A minibinder against a HEPN domain protein

A phenylalanine flanked by arginine and lysine side chains marks one helix of the target, a HEPN domain-containing protein from the Cyanobacteriota/Melainabacteria group. That helix, its neighbours and a nearby loop formed the site for a 92-residue minibinder.

Target sequence: MAVDRKIMAKTYRLKSDESYKAACKSLDEQMYRAVCNRSWYAVMQIITAATYEDLTEVPVPADGKPNWKHERQSSLFRFLAKKHQLPKEQRGLAAEIDIMRERRNDADYVSPNERHANAQSAKRSLETAEKVRAAIFKLIGNRWDAHVQTVLAKDISNG

Starting binder: LNLTEEQILAQFRAFVERNPSKSKADQVQNFFFLVTLQDPEFTADDADFDFGLTEEEKAALAGATLEEQKAFLLRRVRAYVAFKEEQRRRRQ

All structures and effects described here were computed from predicted complexes, and none was measured. Each mutant was compared with its parent, the best design up to that point.

In the starting binder, N30 on the second helix lay against target L55 and hydrogen-bonded to target K83. The mutation N30R greatly reduced predicted binding, and no reliable pose was found. A long, positive side chain was probably ill suited to a place beside a lysine.

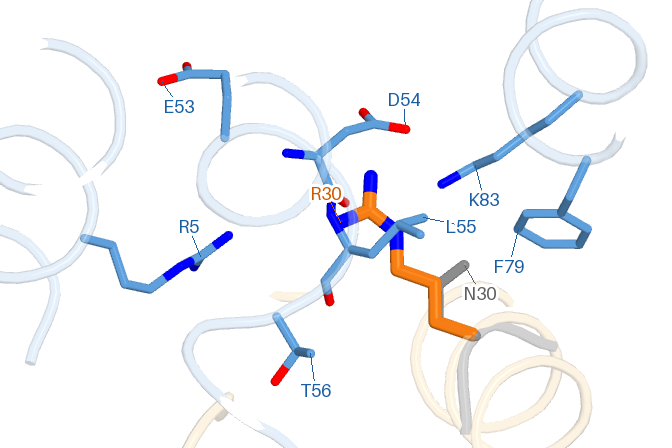
N30R laid onto the parent's pose near target L55 and K83, with the old side chain gray, the new one orange and target residues blue. Each close-up shows one of several predicted models, with close polar atoms joined by dashes; the text follows the consensus of the predictions, so the two can differ.

The next mutant combined Q11V, at a binder position with no lasting target contact, and Q29H, which replaced a glutamine resting on target F79. Predicted binding fell sharply. The complex could not be modelled with confidence, so the contacts offered no explanation, and neither mutation could be singled out.

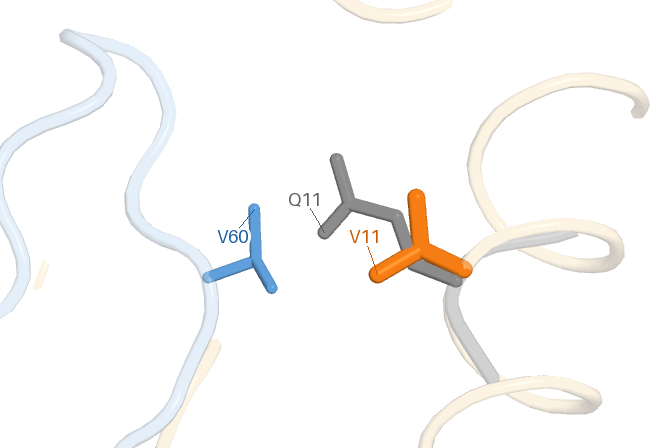
Q11V laid onto the parent's pose, with target V60.

F15Y and D26E were also made together. Binder F15, on the first helix, had packed against target T56, while D26, on the second, only grazed target K83. Predicted binding improved, and both mutations were kept. Y15 hydrogen-bonded to the backbone of target L55 and lay against E57. E26 formed a salt bridge with K83, although it also approached the like charge of target D54, and binder F33 gained contact with target S75. The added hydroxyl and the longer acid may each have helped, but their effects were not separated.

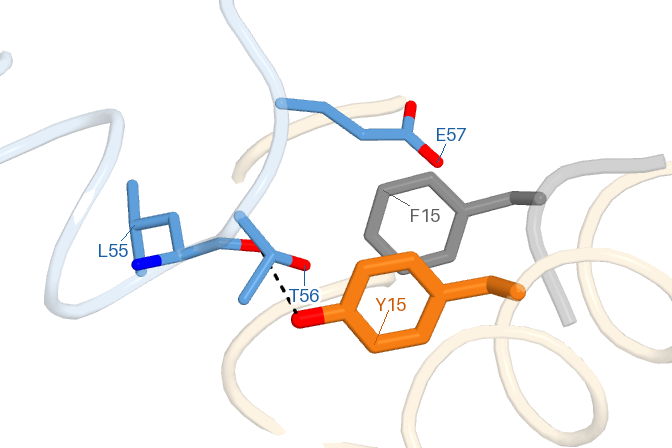
F15Y with target L55, T56 and E57.

Binder F33, on the second helix, now covered target S75, L76 and F79. With F33I, predicted binding was greatly reduced and no dependable pose remained. Isoleucine is hydrophobic too, but its shorter, branched side chain probably could not cover the same surface as a flat ring.

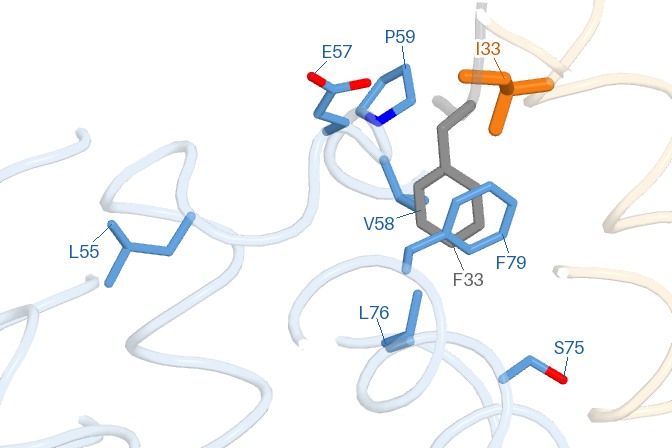
F33I with target L55, S75, L76 and F79.

G52L placed a side chain on a binder loop where glycine had made no steady contact. It improved predicted binding and became part of the parent. L52 packed against target F79, K82 and K83, while binder N30 lost a hydrogen bond to the backbone of target D54. The likely gain was new nonpolar contact, since lysines offer hydrocarbon stems as well as charged tips.

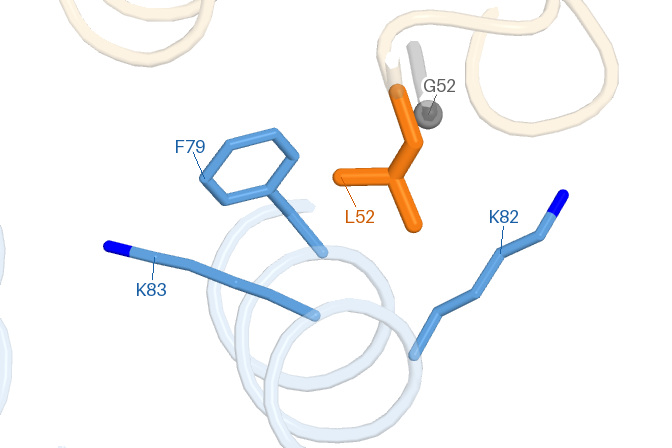
G52L with target F79, K82 and K83.

Q38F replaced a glutamine on the binder's second helix that, in this parent, only brushed target V60 and A62. The result was a large reduction in predicted binding. Yet the new ring packed against target P59, V60 and W68, so the contacts alone did not explain the loss. More hydrophobic contact did not guarantee a better prediction.

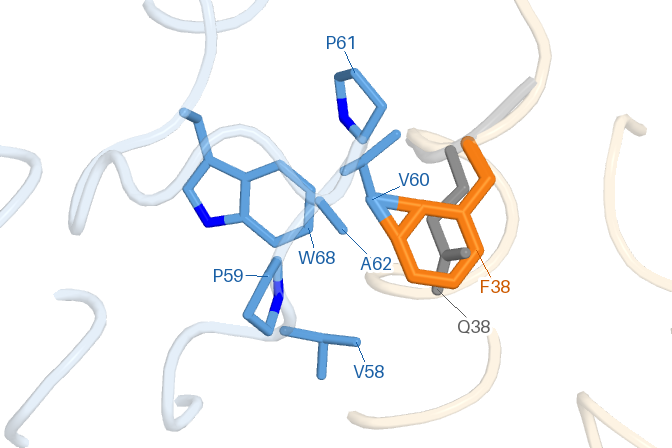
Q38F with target P59, V60, A62 and W68.

One turn back along that helix, binder L34 rested on target L55. L34K reduced predicted binding severely, leaving no trustworthy pose. Burying a charged amine against a leucine costs it its surrounding water, which was a plausible cause.

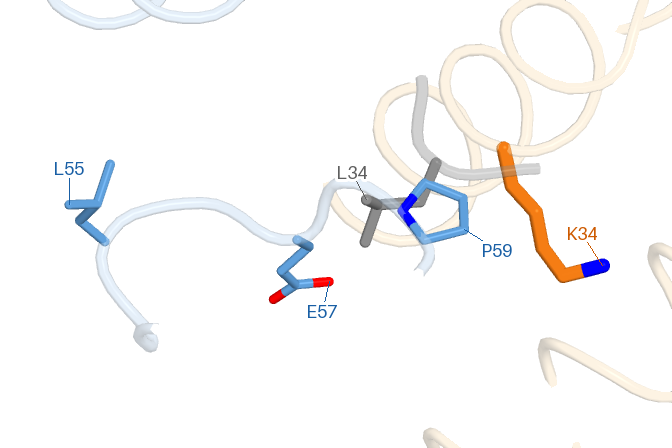
L34K with target L55, E57 and P59.

L52V shortened the binder leucine that lay against target F79, K82 and K83. Predicted binding was essentially unchanged, and the parent kept leucine. Valine reached the same residues, suggesting that either aliphatic side chain could fill this place.

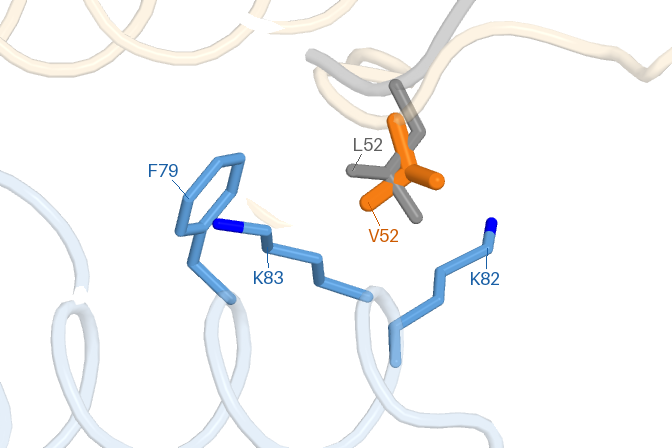
L52V with target F79, K82 and K83.

L37R was paired with A44L. Binder L37, on the second helix, had packed on target L76 and made a backbone hydrogen bond with R72, while A44, on the third, lightly touched target S74, S75, R78 and D98. Predicted binding was much reduced, and the binder had no reliable placement. An arginine near target R72 may have been repelled, or the leucine may have been too bulky, but the pair could not distinguish these causes.

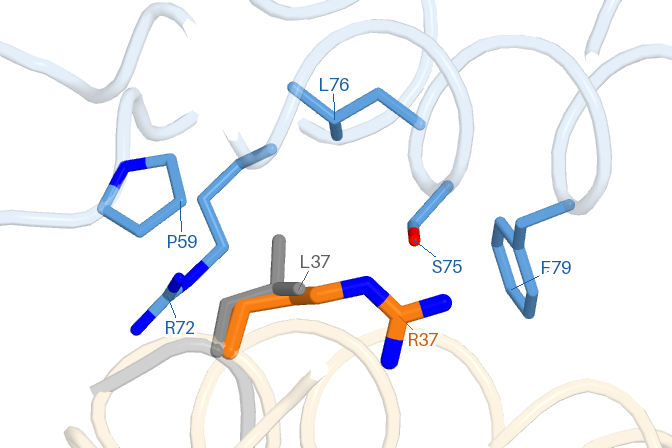
L37R laid onto the parent's pose, with target R72, S75 and L76.

Another double mutant, F33L with F42Y, altered two binder rings. F33 had lain across target S75, L76 and F79, and F42, in a loop, against target R72 and S75. Predicted binding dropped steeply, again without a credible pose. Losing the ring at 33 could have been enough, given the result of F33I, although the hydroxyl at 42 may also have contributed.

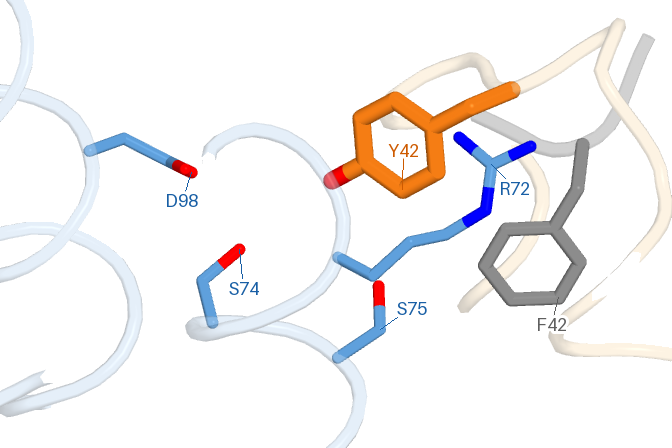
F42Y laid onto the parent's pose, with target R72, S74, S75 and D98.

N30D returned to the binder asparagine that touched target L55 and hydrogen-bonded to K83. Predicted binding was improved, and the mutation was carried forward. Aspartate kept the L55 contact and formed a salt bridge with K83, while binder F33 gained contact with L55. Because aspartate and asparagine are nearly the same shape, charge was the likely reason, consistent with the opposite effect of arginine here.

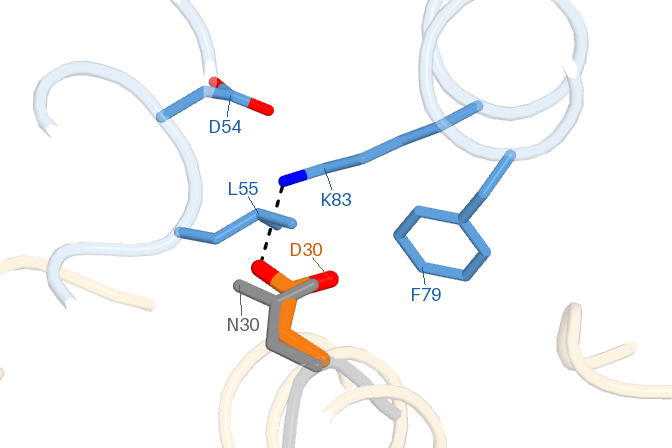
N30D with target D54, L55, F79 and K83.

In the new parent, binder F33 packed against target L55, L76 and F79. Replacing it through F33M reduced predicted binding. Methionine kept F79 and touched S75 but lost L55 and L76, while binder F42 gained a backbone hydrogen bond with target R72. A flexible chain apparently replaced only part of the ring's packing, leaving both target leucines less well covered.

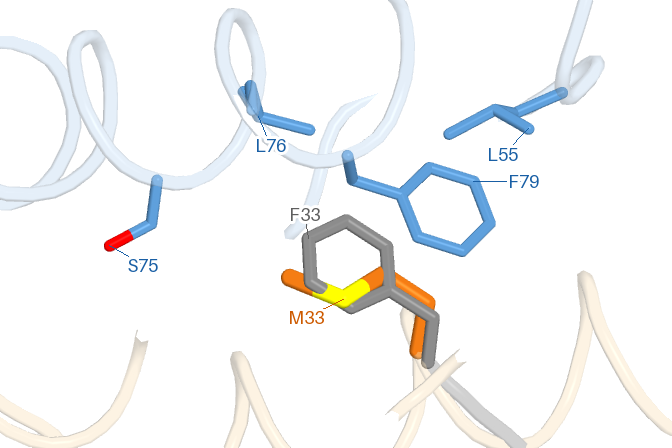
F33M with target L55, S75, L76 and F79.

R18K changed an arginine on the binder's first helix that had paired with target E57 at the start but had no steady contact in this parent. Predicted binding stayed about the same, and the mutation was not kept. K18 did form a salt bridge with E57, but such a pair may be worth little where water competes for both charges.

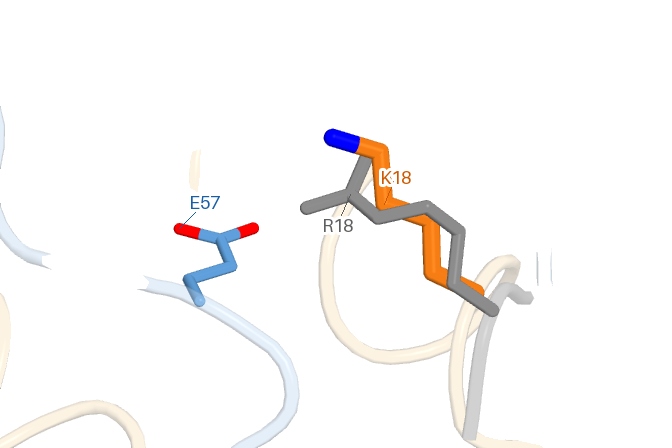
R18K with target E57.

A47D and F51Y together changed a binder alanine on the third helix, which touched target R78, and a loop phenylalanine, which touched target F79. They left predicted binding about level, and the parent stood. D47 only grazed target K82, while Y51 remained on F79. The acid found no salt bridge and the ring contact survived, which may explain the lack of change.

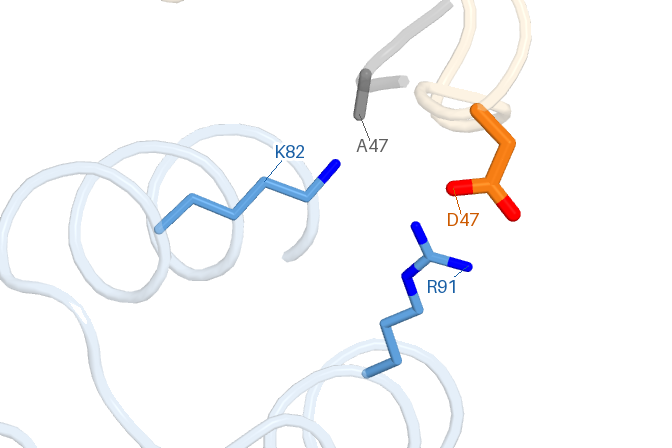
A47D with target K82 and R91, the parent binder laid onto the mutant's pose.

N2M, at a binder position out of contact with the target, was combined with Q29Y, at the glutamine lying on target F79. There was no appreciable change in predicted binding, and neither was adopted. M2 made no lasting contact, and Y29 packed on target K83 instead of F79, perhaps an even exchange. Position 29 could therefore accept a ring, so bulk alone was an unlikely explanation for the earlier result with Q11V and Q29H.

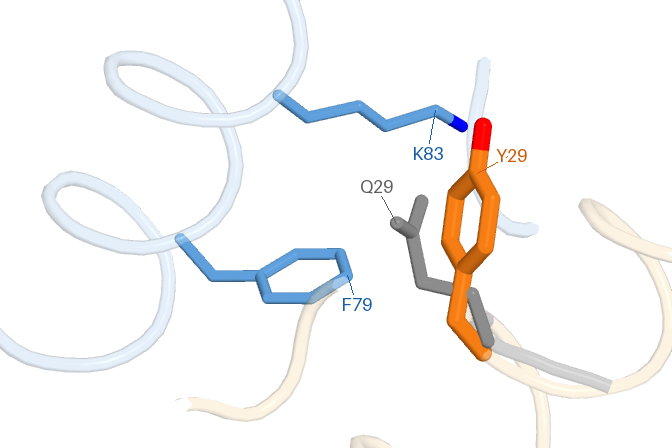
Q29Y with target F79 and K83.

R18N removed the charge from binder R18, which still lacked a steady partner. Predicted binding was again unchanged, and arginine was retained. N18 made only a glancing contact with target R5. Arginine, lysine and asparagine thus served about equally, suggesting that this position contributed little.

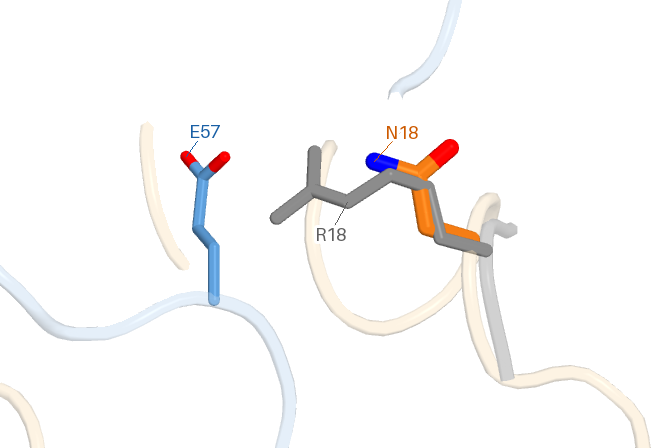
R18N with target E57.

The best design was the parent carrying F15Y, D26E, N30D and G52L. Its interface was modelled with confidence, and its predicted binding was greatly improved over the start.

Final binder: LNLTEEQILAQFRAYVERNPSKSKAEQVQDFFFLVTLQDPEFTADDADFDFLLTEEEKAALAGATLEEQKAFLLRRVRAYVAFKEEQRRRRQ

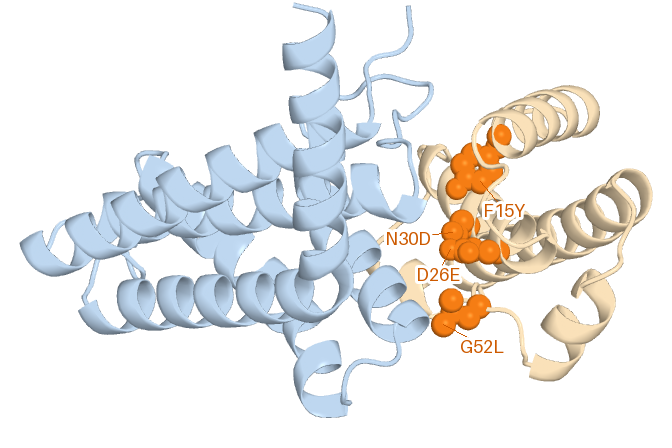
The final complex, with the target pale blue, the binder pale orange and the side chains that differ from the start as orange spheres.

The predictions favored a hydrophobic core over target L55, L76 and F79, supplied by the binder's second helix. Phenylalanine was preferred at binder position 33, with leucine at 34 and, on less direct evidence, at 37. Binder F42 lay against target R72 and S75, while an aromatic ring at 51 and a leucine or valine at 52 extended the packing around target F79. Beside this core, target K83 favored acidic partners, most clearly aspartate at binder position 30. Glutamate at 26 also paired with K83 and tyrosine at 15 bonded to the target backbone, though these two were favored only as a pair.

The predictions disfavored positive charge at binder positions 30 and 34, aliphatic or methionine replacements for the ring at 33, and phenylalanine at 38. Position 18 tolerated each polar residue tried, and a salt bridge from there to target E57 brought no predicted gain.